The target was an interleukin family protein.

Target sequence: MKGSHLLLCLYSVTCWLSLMPAAENKIFHFGPCRISMSVTEIRSGFTAIKANIQARDPIRTLSILSHPQSLHKVKSSDRCCIIHNLFNFYMDKVFKHCQTEDSYINRKISSIANSFLSIKRKLEQCHNQNKCLCGQESTEKFKQILANYEGLNITSAAIKSLGELDILLDWMEKSR

Starting binder sequence: GRRSRRARRARDNREADRLKIDVLVYRSRGDDAAARRDLAALLRLLESMAGDGDNEDAAFYIEILASIDDAIDVLRRLQ

Folding the sequences together gives this model.
Amino acid sequence: MKGSHLLLCLYSVTCWLSLMPAAENKIFHFGPCRISMSVTEIRSGFTAIKANIQARDPIRTLSILSHPQSLHKVKSSDRCCIIHNLFNFYMDKVFKHCQTEDSYINRKISSIANSFLSIKRKLEQCHNQNKCLCGQESTEKFKQILANYEGLNITSAAIKSLGELDILLDWMEKSR
Amino acid sequence: GRRSRRARRARDNREADRLKIDVLVYRSRGDDAAARRDLAALLRLLESMAGDGDNEDAAFYIEILASIDDAIDVLRRLQ
């Protein structure tokens, strides 16, 4: 009985979703990797939670992504390597440690994570085609990001990394 | 009473949120068996929450389902 009700709800939702217009994809160039994707859902979800998440960050003077050098110092040919590593980093180490007491915030985090998974799968196609080769500078940059993360307790590091999504998204927009 | 129901709903919301993230993390890692197990647990929890009368709104269901492409197939197997 409950299973039949839930199936009818799922059917109605899938019919409704198939009739709704989708967000328009844009072409992103990460070195030799060319991906049709949208960051609109990630940016919308982050805008909704940004103030709350950033207020939870106890050390606003330290940056996971930008210390000691910003992402824009990475040369264009290495952007595929960095973005592929960063999406794996957020999926593996960030989203699961950011759960809060506020279910609205948590639901936005899981929506962002779902969009990250979708984009990660597209990046993996480029990686599997050997289009995301890492140079020494990009490898060292990602090692620094991991070191910054590991220098904090896991919950603080994850919340700080999530709060820095505006840095990541702005950097990705330069690859259009 | 009222306090017990409110505490149960808050606990169920937190568990649903945790399960959503776990499904996505396991799918990201390519562990489809673990992802499917946690998806089935999530969908059973949502069914139970819906059966407690007037629950959250339809937007909560839509948000969950839109992030899980094979939810219909999982529910069929659970019946």

Every structure here was computed, and the effect of each substitution was inferred from those models rather than measured.

We begin with S28→F, in the binder's first helix. The serine lay against the target's M91 and hydrogen-bonded to its K120. The substitution was predicted to be strongly affinity-reducing, and the starting design remained the template. The phenylalanine reached the target's F87, N88, M91, L117 and K120, but only the backbone hydrogen bond survived, and distant contacts with target K2 and V13 disappeared. The ring probably unsettled the fit of the whole binder.

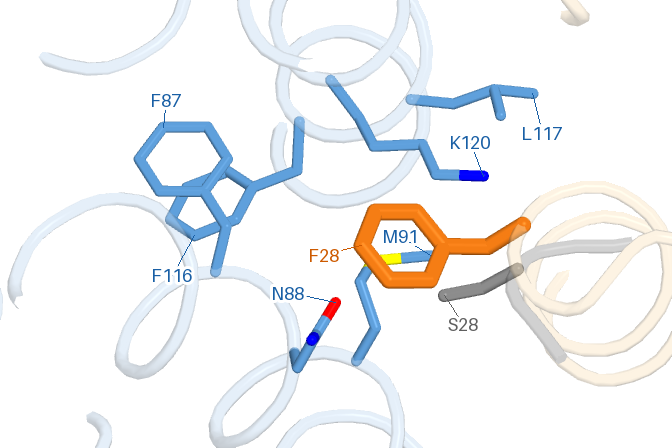
S28→F near target F87, N88, M91, L117 and K120, with the old side chain gray, the new one orange and target residues blue. Dashes in these pictures mark polar contacts in a single prediction; only those that persist from model to model count as bonds in the text.

Round two tried I21→N on the same helix, where the isoleucine nestled among the target's F95, K96, I109 and S110. Introducing asparagine was expected to lower binding sharply, so it was dropped. The model could no longer place the binder reliably. A polar amide was probably a poor replacement for hydrocarbon in this largely greasy patch.

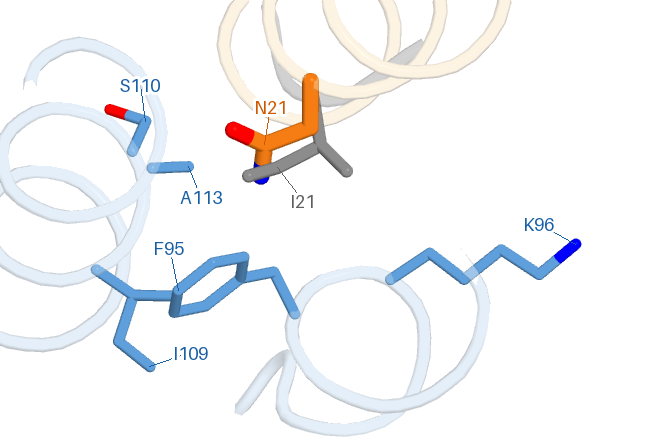
I21→N, laid onto the earlier pose, near target F95, K96, I109 and S110.

Next came R14→M/E47→A/E63→Y. The binder's R14 had no stable partner, E47 in its second helix rested on target K2 and L6, and E63 in its third grazed target R107 and K108. The predicted change in binding was essentially none, and the template stood. The methionine met target Q99, T100 and E101, while the alanine and tyrosine made only glancing contact, and the binder's K20 lost its hydrogen bond to target S110. Gains and losses may have cancelled.

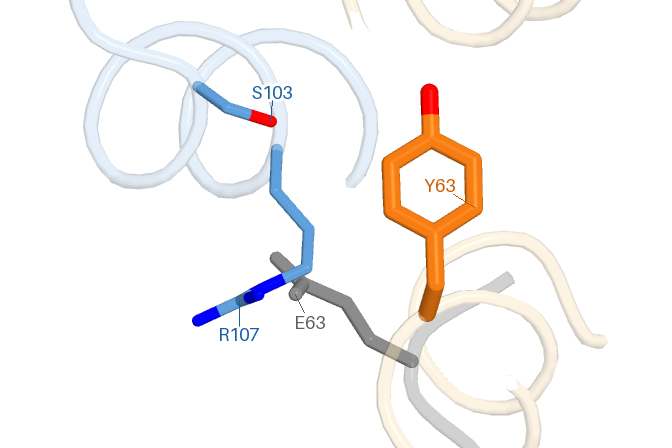
E63→Y near target S103 and R107, with the old binder laid onto the new pose.

Round four was L24→F, replacing a first-helix leucine that sat against the target's A113 and N114. This was judged strongly affinity-reducing in the model and discarded. No dependable pose emerged. My inference is that the close approach to the target's helix here left room for an aliphatic side chain but too little for a ring.

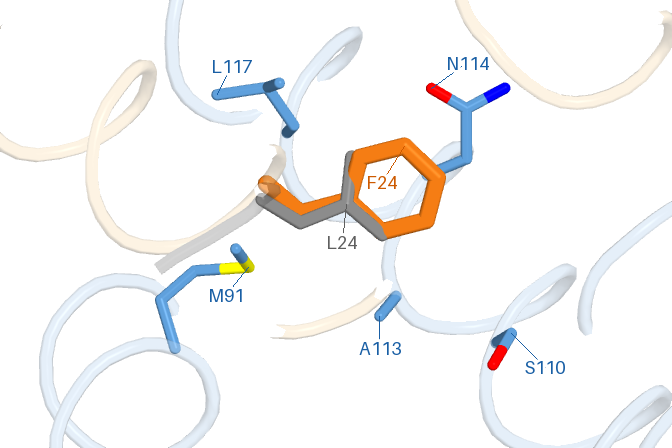
L24→F near target M91, A113, N114 and L117.

With E47→K, we returned to the binder glutamate beside target K2 and L6. Reversing its charge was predicted to leave binding intact, and the template was unchanged. The lysine only brushed target L6, and some contacts shifted elsewhere. Evidently the negative charge contributed little, even with a target lysine nearby.

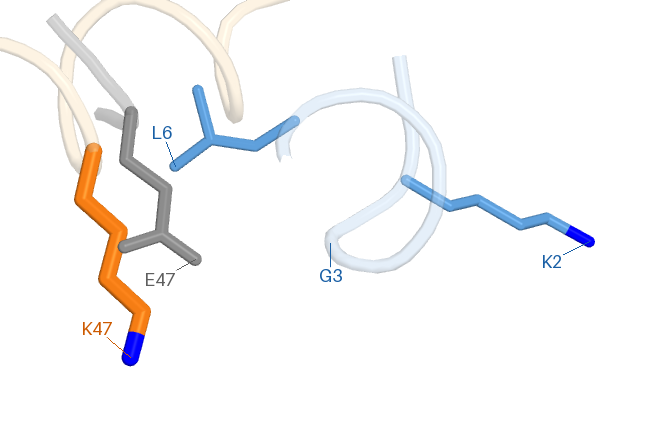
E47→K near target K2, G3 and L6.

Round six, E47→D, shortened that same side chain against target K2 and L6. The computed binding showed no real change, and the substitution was not kept. The aspartate retained both neighbors and added a hydrogen bond to the backbone of target L6. Such a bond may gain little when water can serve as a partner just as well.

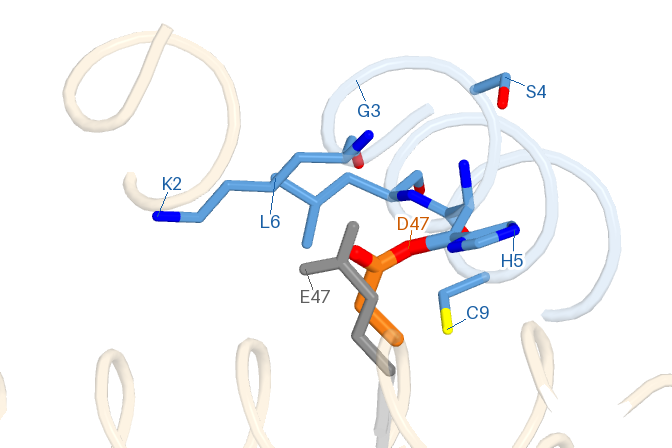
E47→D near target K2, H5 and L6.

Then came I21→A/L24→I/E47→Q. These binder positions had touched, respectively, the target's F95 patch, its A113 and N114, and its K2 and L6. The combination was predicted to be severely affinity-reducing and was set aside. It gave no trustworthy pose. Shrinking I21 was my main suspect, given round two, but this variant could not separate the three substitutions.

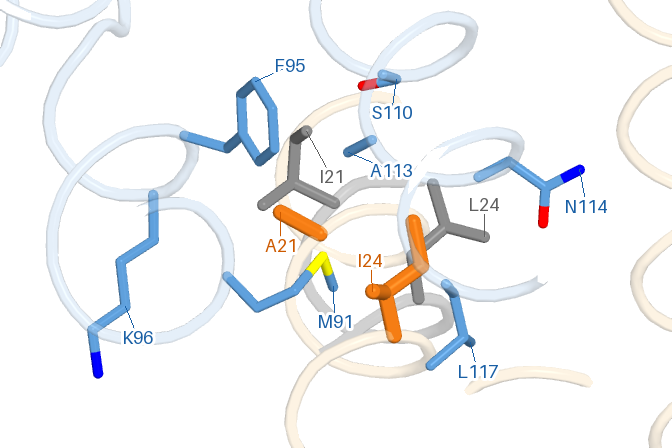
I21→A/L24→I near target F95, K96, A113 and N114.

Round eight tested D17→F in the first helix. The aspartate hydrogen-bonded to the target's S103 and leaned on its N106. Introducing phenylalanine was expected to raise binding, and this design became the template. The ring settled against target Q99, N106, I109 and S110, and the pose shifted. The binder's R14 now lay on target Q99 and its K20 hydrogen-bonded to target N114, while its I21 gave up target I109 and S110. Covering I109 and the neighboring surface with a nonpolar group was probably worth more than the aspartate's hydrogen bond.

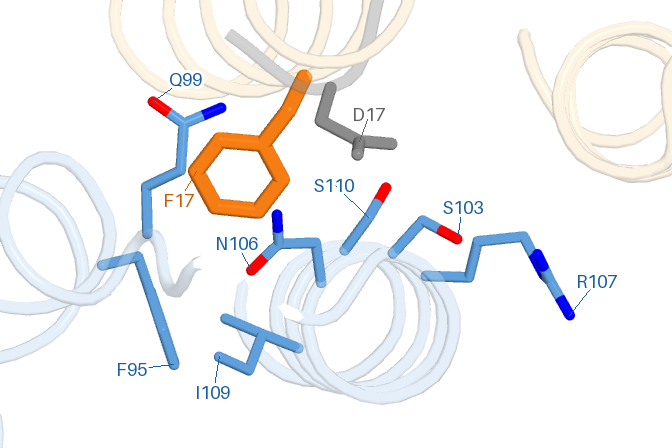
D17→F near target Q99, S103, N106, I109 and S110.

On that template came Y61→T/A71→Y/I72→G. The binder's Y61 skimmed target N106, R107 and S110; in its fourth helix, A71 grazed target L10 and I72 lay on target L10 and Y11. The modelled change in binding was negligible, and none was retained. None of the new residues kept a stable contact. The pose moved, bringing the binder's N13 against target S103 and R107, which may have offset the losses.

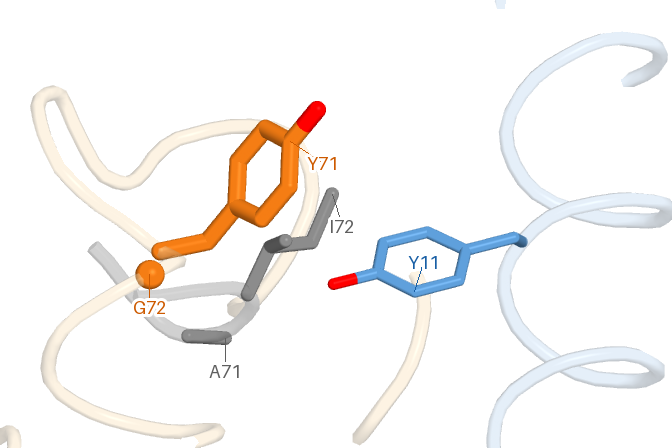
A71→Y/I72→G near target Y11, with the old binder laid onto the new pose.

Round ten combined R29→F/E63→K/L65→I. The binder's R29 formed a salt bridge with target D92, its E63 now rested on target V13, and its L65 lightly touched target L10. The prediction marked this set as strongly affinity-reducing, and it was abandoned. The binder found no convincing placement. Losing the salt bridge was a plausible cause, although either third-helix substitution could have contributed.

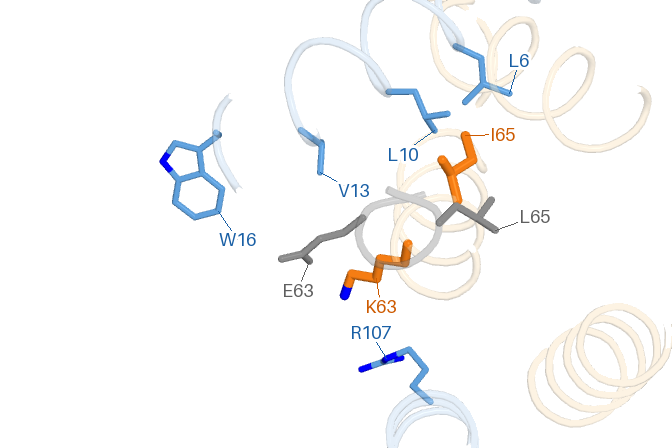
E63→K/L65→I, laid onto the earlier pose, near target L10, V13 and R107.

Next was E63→A/A66→E/I72→E. The binder's E63 and A66 both met target V13, and its I72 met target L10 and Y11. Introducing these was predicted to leave binding about where it was, so the template stayed. All three positions lost their regular contacts. That suggested this nonpolar stretch of the target supplied only secondary support.

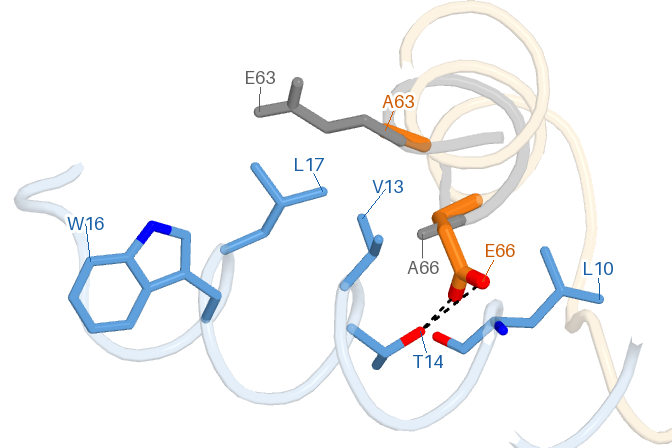
E63→A/A66→E near target L10, V13 and L17.

Round twelve tried I72→F alone, at that same contact with target L10 and Y11. The expected change in binding was again close to none, and it was not adopted. The ring only skimmed target L7 and L10. With glycine and glutamate also tolerated in combinations, position 72 appeared to carry little of the interface.

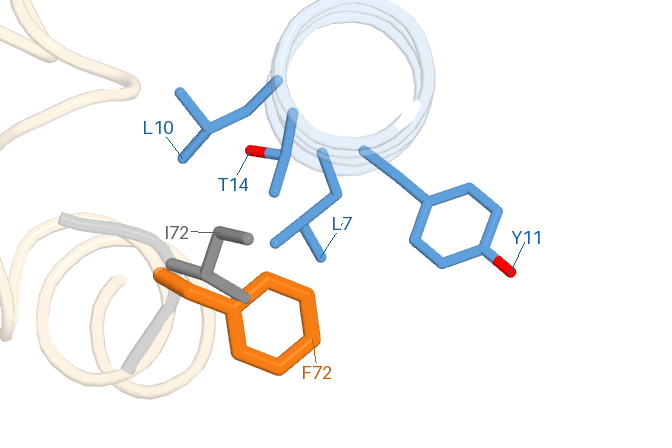
I72→F near target L7, L10 and Y11.

Then came F17→I/L24→I/Y61→M. In the template, F17 covered target Q99, N106, I109 and S110, L24 touched target A113, and Y61 grazed the surface around target R107. The set was computed to be affinity-neutral and went no further. In a shifted pose, the binder's I17 met target S103, N106 and R107, its I24 met A113, N114 and L117, and its M61 reached L10. The binder's I21 also regained target I109, perhaps compensating for the missing ring. Isoleucine could evidently fit at 24, which strengthened the suspicion against I21→A in round seven.

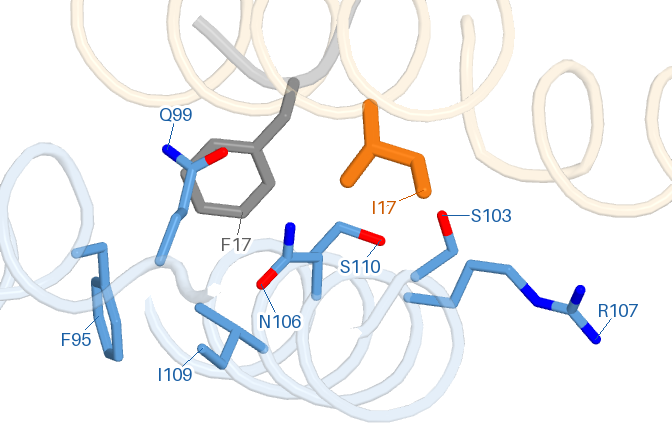
F17→I near target Q99, S103, N106, R107 and I109.

Round fourteen was A50→L, at a second-helix position with no consistent target contact. Introducing leucine was predicted to leave binding much the same, and the template held. The leucine just reached target L6, while the binder's E47 lost its contact there, so one touch may simply have replaced another.

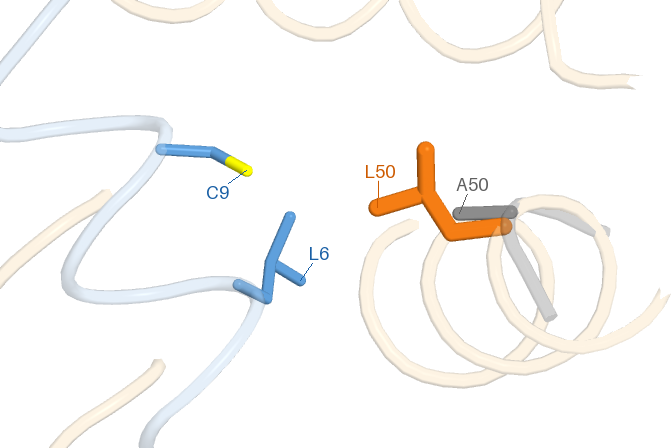
A50→L near target L6 and C9.

Round fifteen combined K20→H/E47→Q/A50→L. The binder's K20 hydrogen-bonded to target S110 and N114, its E47 lay on target K2 and L6, and its A50 had no stable partner. The predicted change in binding was an increase, and all three were carried forward. The histidine both hydrogen-bonded to target S110 and rested against it, the glutamine stayed on target L6, and the leucine now sat on target H5 and L6. Elsewhere, the binder's F60 and I62 gained target S110 and C9, respectively, and its Q79 hydrogen-bonded to the backbone of target G3. The substitutions may have seated the binder better together; A50→L alone had not helped, and neither of the others was tested alone.

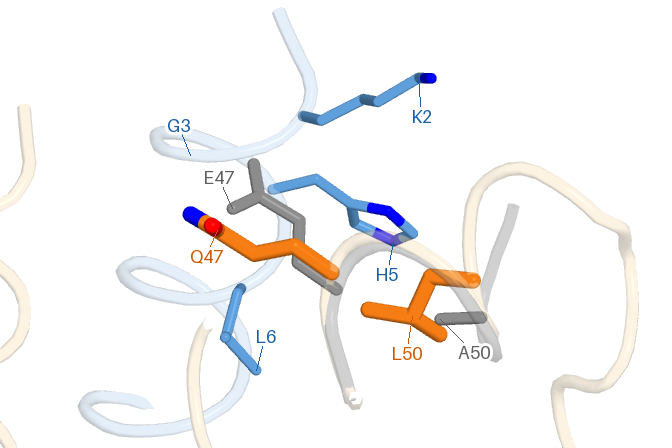
E47→Q/A50→L near target K2, H5 and L6.

That design, carrying D17→F/K20→H/E47→Q/A50→L, was the best overall, with a confidently modelled interface and far better predicted binding than the start.

Final binder sequence: GRRSRRARRARDNREAFRLHIDVLVYRSRGDDAAARRDLAALLRLLQSMLGDGDNEDAAFYIEILASIDDAIDVLRRLQ

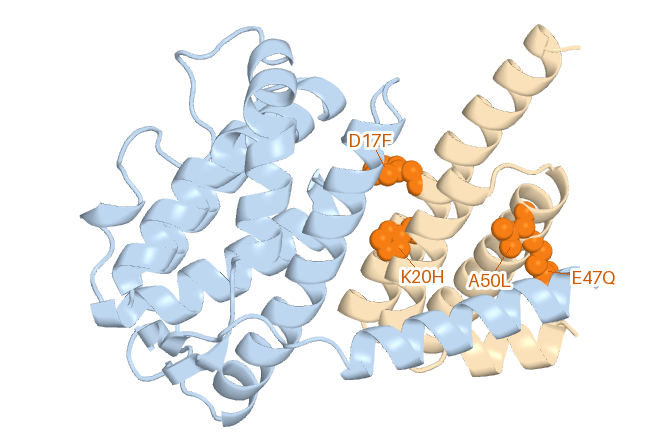
The final complex, with the target pale blue, the binder pale orange and side chains that differ from the start as orange spheres.

So what did this target want? The predictions favored an interface carried by the binder's first helix. They favored a hydrophobic residue at 17, with phenylalanine against target Q99, N106 and I109 giving the only gain from a single substitution. They also favored isoleucine at 21 against target F95 and K96, a branched aliphatic residue at 24 against A113 and N114, and a small serine at 28 beside M91 and K120. Histidine at 20 offered a hydrogen bond to target S110, and arginine at 29 paired with target D92, though neither contribution was isolated.

The binder's other helices were more forgiving. Position 47 accepted either charge and position 72 accepted very different side chains, while glutamine at 47 and leucine at 50, on target L6, were favored in company with histidine at 20. The predictions argued against aromatic bulk at 24 or 28 and against a polar residue at 21. Less certainly, they also argued against shrinking 21 or giving up the salt bridge at 29.